# Design review: a minibinder against a C2H2-type domain-containing protein

The target was a C2H2-type domain-containing protein from Gammaproteobacteria.

Target sequence: MKTKVEVYPADEQENGGFWVCVCIHVGSYYKHMEKSRIHCLDKQAVADATWNALHHKVCPECGHVFSTHGWEGIDVHWRANHEHIISYEDAWKLISKDKYVDVMLASAE

Starting binder sequence: SFSLEEFIMGLTAITIAYLVGEEDPETDEYLKILAKSDPKLARKAMKEVEEDFLKNPVIYKEENGKEKKITISEEELLKVLKEVREKLEKYIKQ

The two are predicted to dock like this:
């Protein structure tokens, strides 16, 4: 399995420009990951989307992709969607150390 | 240990392998490793993979720099997703 960021043209019904997408490759076959796809209208937008796709962070609870540098927005996201599990403050202690999966999900029965 | 994203990407790759008939013993061993590593997270990721494939039932094939779009029938996609899900559950319970 191989992960690539790919850029391909959008058609005129989509207002032209480009799509930037994360793709999963198996041999000569590949799939565009639908949730990663970003419509870009100029070269700067393509460059920004490509950078974010290579460096994005993912919520360890639900798979939400943060489209900014690092973990920006995880506090708002967590409080809105996962606060009932544990508080953001406690979750962040684990997430920031890359321990959330090991501590919270590996011990689930 | 695997992140949710790694489970999603791994199960997507396994599903592609099953769709194109290129699954092998290493594919099944990888599925078993994912199932044993974190059953709850593997189930969550499998649901996300199923949703993603059903929203856009397309894969591509690249040959000699040329791209070919392959649209998967709903019947074949549901069959393969069911097979992958059932094997995942089997390995979780072993």
């Amino acid at each position: 399995m191989k992960t690539k960021v790919e850029v391909y043209p959008a058609d005129e019904q989509e207002n032209g420009g480009f799509w930037v997408c994360v793709c999963i490759h198996v041999g000569s076959y590949y799939k565009h990951m639908e949730k990663s796809r970003i419509h870009c209208l100029d070269k700067q937008a393509v460059a920004d989307a490509t950078w974010n796709a290579l460096h994005h962070k993912v919520c360890p609870e639900c798979g939400h992709v943060f489209s900014t540098h690092g973990w920006e927005g995880i506090d708002v996201h967590w409080r809105a969607n996962h606060e009932h599990i544990i508080s953001y403050e406690d979750a962040w202690k684990l997430i920031s150390k890359d321990k959330y999966v090991d501590v919270m999900l590996a011990s689930a029965e | 240990s695997f992140s949710l994203e790694e489970f999603i990407m791994g199960l997507t790759a396994i599903t592609i392998a099953y769709l194109v008939g290129e699954e092998d013993p290493e594919t099944d061993e990888y599925l078993k490793i994912l199932a044993k590593s974190d059953p709850k997270l593997a189930r969550k990721a499998m649901k996300e993979v199923e949703e993603d494939f059903l929203k856009n039932p397309v894969i591509y094939k690249e040959e000699n720099g040329k791209e070919k779009k392959i649209t998967i029938s709903e019947e074949e996609l549901l069959k393969v997703l069911k097979e992958v899900r059932e094997k995942l559950e089997k390995y979780i319970k072993q």

All structures and binding effects described here were predicted by computation, not measured.

## 1. Lys40Phe

The predicted effect of Lys40Phe was to leave target engagement comparable to that of the parent, here the starting design. Binder position 40, in helix 3, made no lasting contact with the target as either lysine or phenylalanine, so the aromatic ring apparently found nothing to cover. The mutation was not kept.

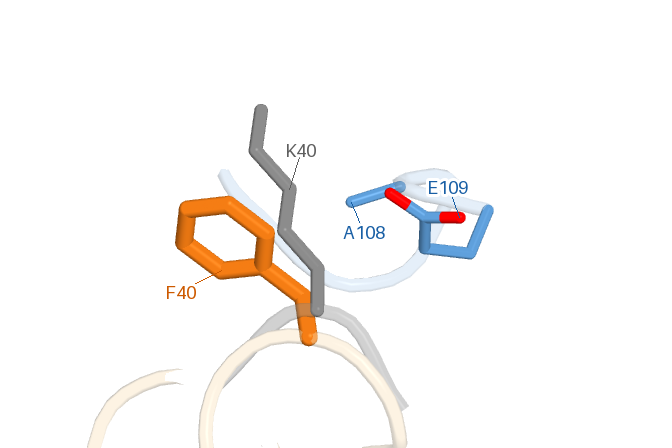
Lys40Phe with target Ala108 and Glu109, showing the old side chain in gray, the new one in orange and target residues in blue. The close-ups each come from a single predicted structure, whose polar contacts are dashed; a bond that most other predictions lack is treated as absent in the text.

## 2. Tyr30Phe

When introduced into binder helix 2, Tyr30Phe had no appreciable effect on predicted binding. The tyrosine had only grazed target Met1, and the phenylalanine, lacking the hydroxyl, held no consistent contact. So marginal an interaction probably contributed little, and the parent was retained.

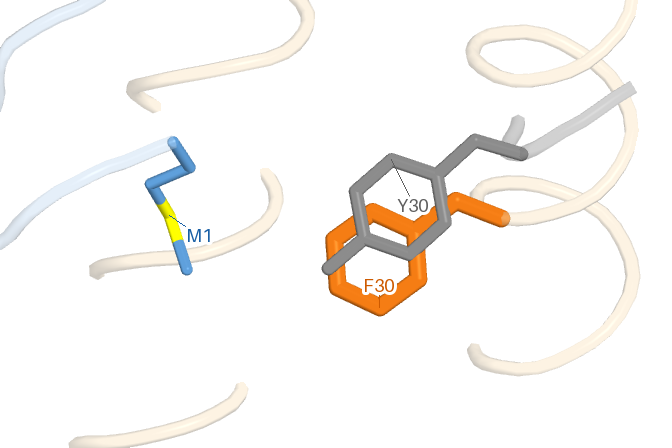
The binder's Tyr30Phe mutation with target Met1.

## 3. Ile16Met

Ile16Met was predicted to be a wash. In helix 1, isoleucine rested against the hydrophobic target strand residues Ile24 and Val26. Methionine preserved those contacts and extended to target Tyr29, Tyr30 and Lys31. The cost of ordering a more flexible side chain may have offset the wider reach, and Ile16 stayed.

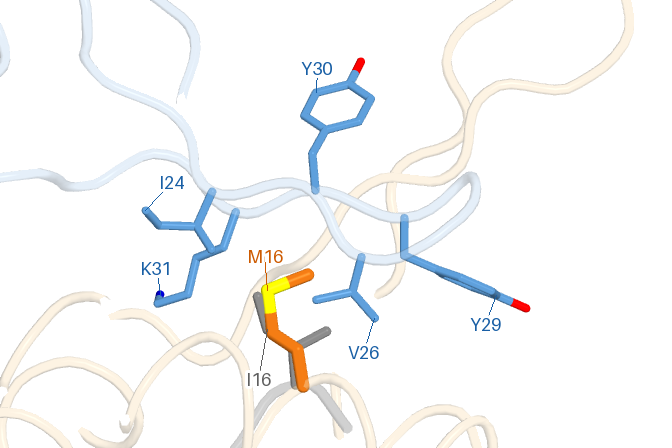
Ile16Met with target Ile24, Val26, Tyr29, Tyr30 and Lys31.

## 4. Ile70Leu

The Ile70Leu candidate was compared with the parent, and its modelled binding was judged equivalent. Both isomers lay against target Tyr29 from binder strand 2, suggesting that either aliphatic shape suited the ring. Elsewhere, the hydrogen bond from binder Glu5 to target His56 disappeared without an evident net penalty. The mutation was set aside.

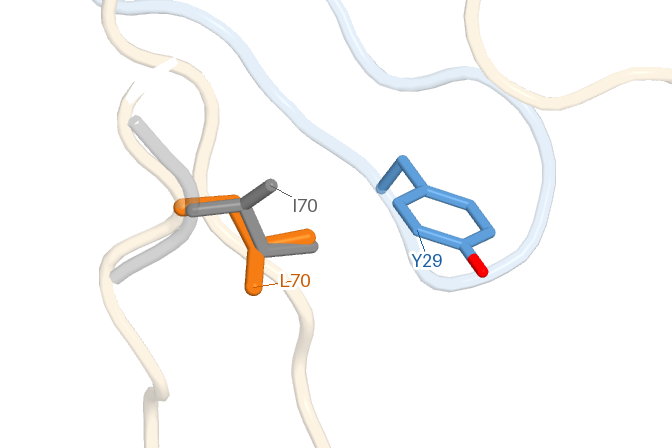
Ile70Leu with target Tyr29, the old binder superimposed on the new pose.

## 5. Ile59Leu

With Ile59Leu, computed target engagement remained comparable to the parent's. Isoleucine in binder strand 1 had brushed target Tyr29, Tyr30 and Lys31, whereas leucine settled against Lys31 alone. Trading diffuse contact for a firmer, more local one appeared to balance out, and the parent stood.

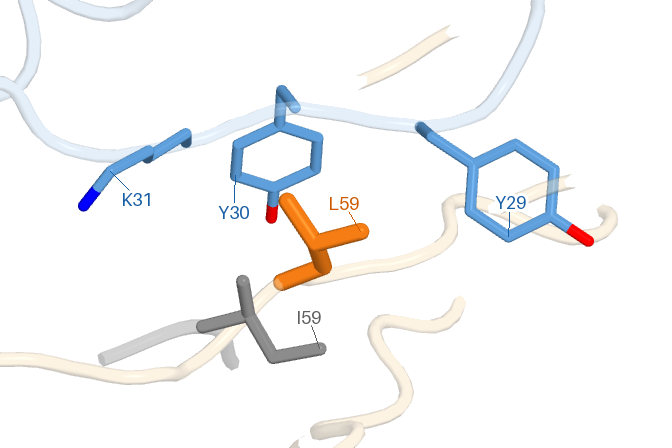
Ile59Leu with target Tyr29, Tyr30 and Lys31.

## 6. Val58Met

Introducing Val58Met left predicted binding essentially unchanged. This strand 1 residue only skimmed target Lys31, whatever its length. Elsewhere, binder Ile16 gained contact with Lys31, while binder Asp52 met target Met33 and hydrogen-bonded to the backbone of target Lys35. The contacts did not explain why these additions brought no benefit. Val58 was retained.

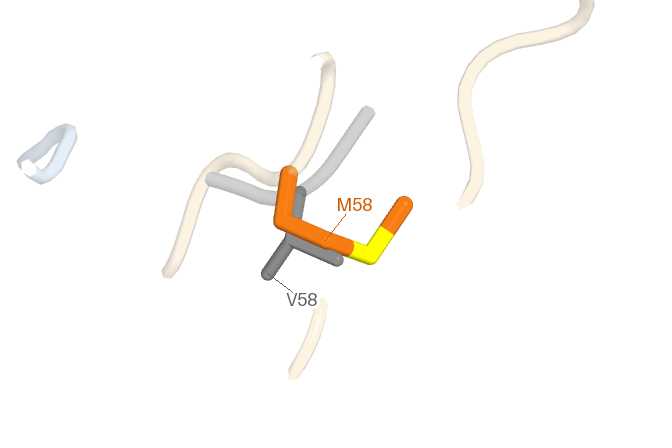
Val58Met, with no target residue near enough to be drawn.

## 7. Glu48Arg

Glu48Arg was predicted to be an improvement, and this candidate became the parent. Glutamate in helix 3 had formed a salt bridge with target Lys35. Arginine instead reached a target loop, where it paired with the carboxylate of Glu61 and hydrogen-bonded to that residue's backbone.

The surrounding network shifted as well. Binder Lys44 gained a salt bridge to Glu61, and binder Asp52 switched its salt bridge from target Lys31 to Lys35. The backbone of binder Val58 gained a hydrogen bond to Lys31, while binder Glu67 lost its packing against target Tyr30. The advantage plausibly came from a long hydrogen-bond donor engaging the loop, perhaps helped by the rearranged charge pairs.

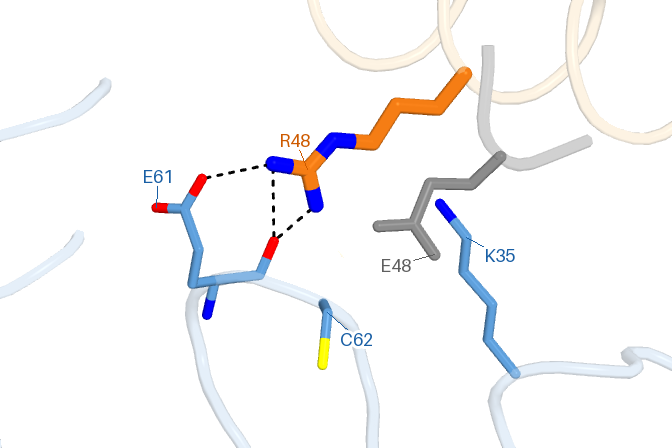
Glu48Arg with target Lys35, Glu61 and Cys62.

## 8. Met9Gln

Set against the new parent, Met9Gln was judged better in predicted binding and was carried forward alongside Arg48. Methionine in helix 1 had lain against target Thr3 and Ile24. Glutamine maintained the Ile24 contact and formed a hydrogen bond with Thr3. This patch offered a hydroxyl beside a hydrocarbon side chain, and glutamine probably suited both, with an amide for the former and methylene groups for the latter.

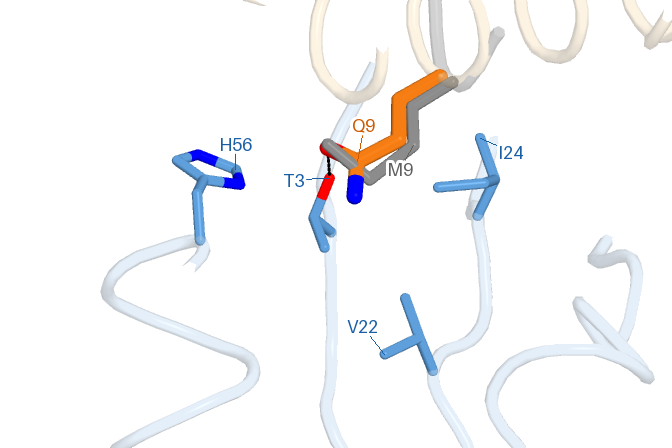
Met9Gln with target Thr3, Val22, Ile24 and His56.

## 9. Arg48Asn

Arg48Asn reduced predicted target engagement relative to the parent. Arginine had held target Glu61 through packing, a salt bridge and a hydrogen bond to its backbone, whereas the shorter, neutral asparagine made no persistent contact. Binder Asp52 also returned from target Lys35 to Lys31, and the backbone hydrogen bond from binder Val58 was lost. Added packing between binder Gln9 and target Thr3 did not compensate. Polarity without reach seemed insufficient here, and Arg48 stayed.

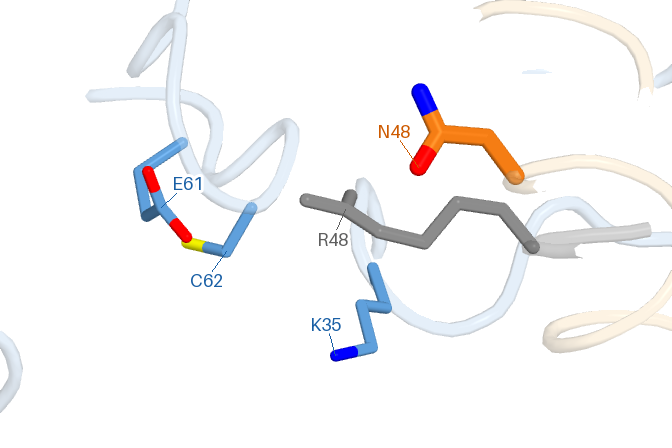
Arg48Asn with target Lys35, Glu61 and Cys62.

## 10. Thr12Phe

Placed in helix 1, Thr12Phe made no clear difference to computed binding. The larger ring touched the same target residues as threonine: Ile24, Lys31 and Met33. Binder Leu4, Gln9 and Ile16 gained packing against target Val101, Thr3 and Lys31, respectively. However, binder Glu6 and Tyr30 lost theirs against target His56 and Met1, and binder Arg48 lost its salt bridge to Glu61. These changes may have cancelled, and the parent was kept.

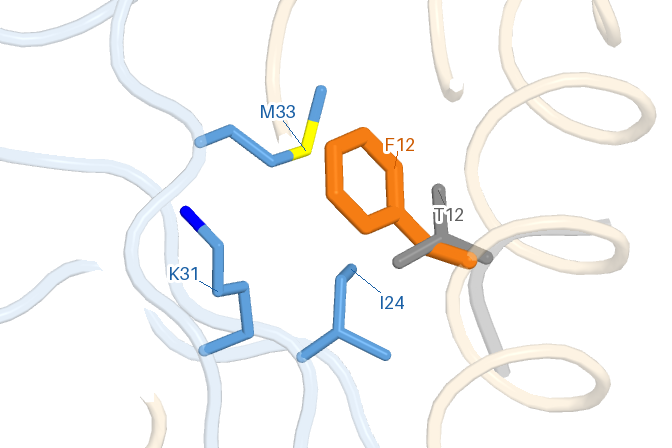
Thr12Phe with target Ile24, Lys31 and Met33.

## 11. Gln9Lys

Gln9Lys was a predicted setback and was dropped. Lysine still lay against target Thr3 and Ile24, but the hydrogen bond to Thr3 was gone. Binder Glu6, Ile16 and Leu41 also lost packing against target His56, Ile24 and Val101, respectively. Methionine and lysine both lacked the hydrogen bond and both trailed glutamine, which supported a role for the amide. A charge beside hydrophobic Ile24 may have added a desolvation cost.

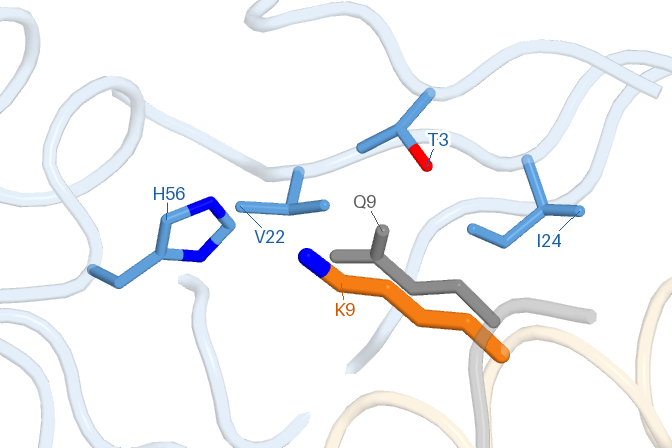
Gln9Lys with target Thr3, Val22, Ile24 and His56.

## 12. Ile16Met

Ile16Met was assessed again, now in the parent carrying Gln9 and Arg48, and its modelled binding was judged equivalent. As before, methionine added target Tyr29, Tyr30 and Lys31 to the existing contacts with Ile24 and Val26. This time binder Thr12, a helical turn away, lost its packing against Ile24 and Lys31, suggesting that the neighbors competed for the same surface. Isoleucine was retained.

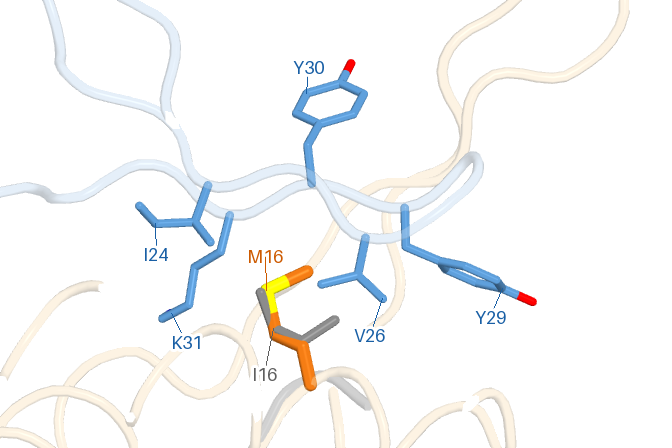
Ile16Met with target Ile24, Val26, Tyr29, Tyr30 and Lys31.

## 13. Glu83Lys

Predicted target engagement after Glu83Lys was comparable to the parent's. Neither side chain held a contact with the target from this helix 4 position, which probably explained why reversing the charge mattered so little. The mutation was not carried forward.

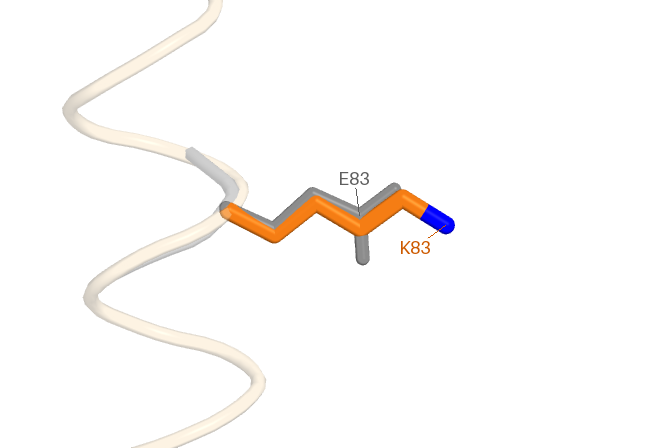
Glu83Lys, with no target residue close enough to appear.

## 14. Leu41Lys

When introduced into helix 3, Leu41Lys improved predicted binding, and the candidate became the parent. Leucine had contacted only Val101 on a target helix. Lysine kept that contact, extended to target Leu105 and formed a salt bridge with target Asp102. Its hydrocarbon stem apparently did the work of leucine while its charged tip matched the nearby acid.

Elsewhere, binder Leu4, Glu5 and Gln9 gained packing against target Val101, His56 and Thr3, respectively. Binder Arg48 lost its salt bridge to target Glu61 but still hydrogen-bonded to the loop backbone, suggesting that this charge pair was dispensable.

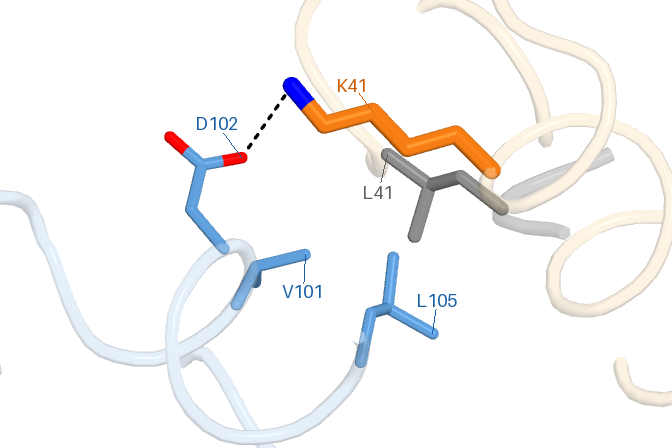
Leu41Lys with target Val101, Asp102 and Leu105.

## 15. Glu67Pro

Glu67Pro was computed to be neither a gain nor a loss. Glutamate in binder strand 2 had hydrogen-bonded to target Tyr30, which proline only grazed. Binder Thr12 and Lys61 also lost packing against target Lys31 and Ser28. The contacts did not account for this tolerance, although a hydrogen bond competing with water is often worth little. Glu67 stayed.

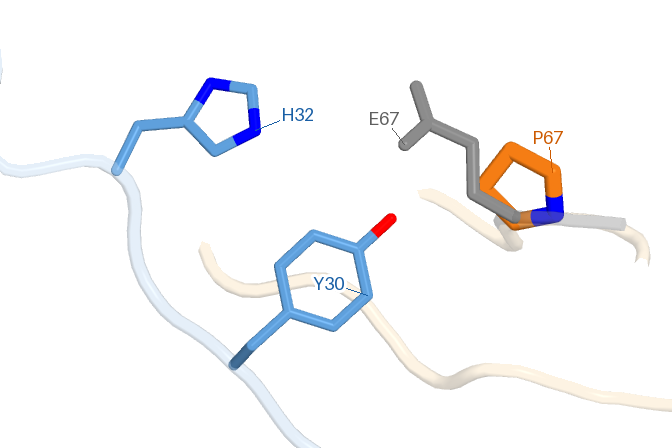
Glu67Pro with target Tyr30 and His32.

## 16. Thr27Phe

The Thr27Phe candidate was judged equivalent to the parent in predicted binding. Threonine in helix 2 had made glancing contact with target Met1, while phenylalanine leaned against target Val26. The new hydrophobic contact may have buried too little surface to matter, and the mutation was not kept.

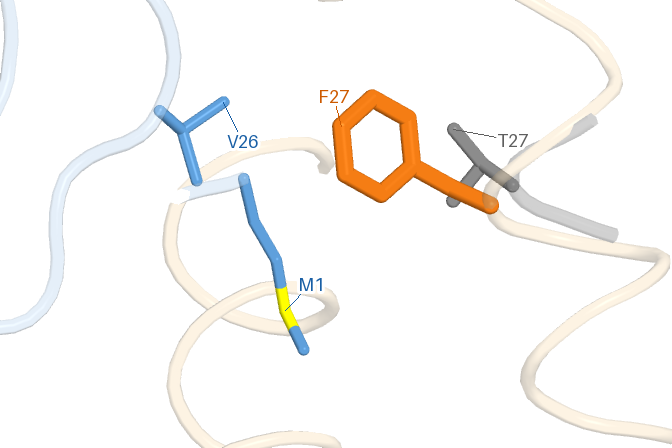
Thr27Phe with target Met1 and Val26.

## The resulting design

The best design overall was candidate 14, which combined Met9Gln, Leu41Lys and Glu48Arg. Its predicted binding was far better than that of the starting design, and its interface was modelled with confidence.

Final binder sequence: SFSLEEFIQGLTAITIAYLVGEEDPETDEYLKILAKSDPKKARKAMKRVEEDFLKNPVIYKEENGKEKKITISEEELLKVLKEVREKLEKYIKQ

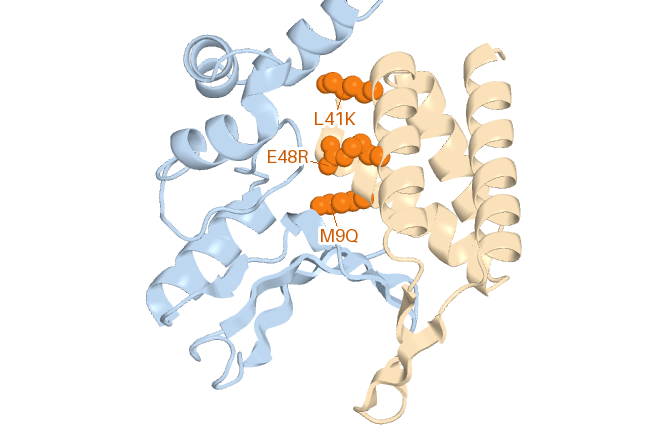
The whole final complex, with the target in pale blue, the binder in pale orange and the side chains that differ from the start as orange spheres.

## What this target wants from a binder

The predictions favored long polar side chains with a matching target partner within reach. Binder position 9 did best with glutamine, which hydrogen-bonded to target Thr3 while covering Ile24. Position 41 preferred lysine, which lay along target Val101 and Leu105 and paired with Asp102. Position 48 preferred arginine, which in the final model hydrogen-bonded to the backbone of target Glu61 and Cys62. It sat near the like charge of target Lys35, which binder Asp52 engaged in a salt bridge.

These residues supplemented a persistent core. Binder Tyr60 and Glu62 paired backbone to backbone with target Tyr30 and Ser28, and binder Phe53 rested against target Lys31. Binder Thr12 and Ile16 covered the target strand surface around Ile24, while binder Val20 and Ile70 met target Tyr29. Positions 12, 16, 59 and 70 accepted hydrophobic replacements without predicted gain. The other core positions were never varied, so their side-chain needs remained untested.

The predictions argued against shortening position 48 to asparagine or placing lysine at position 9, and they preferred the new residues to the original Met9, Leu41 and Glu48. They gave no reward for extra hydrophobic bulk at positions 12, 27 and 58, or for mutations at positions 40 and 83, which did not engage the target.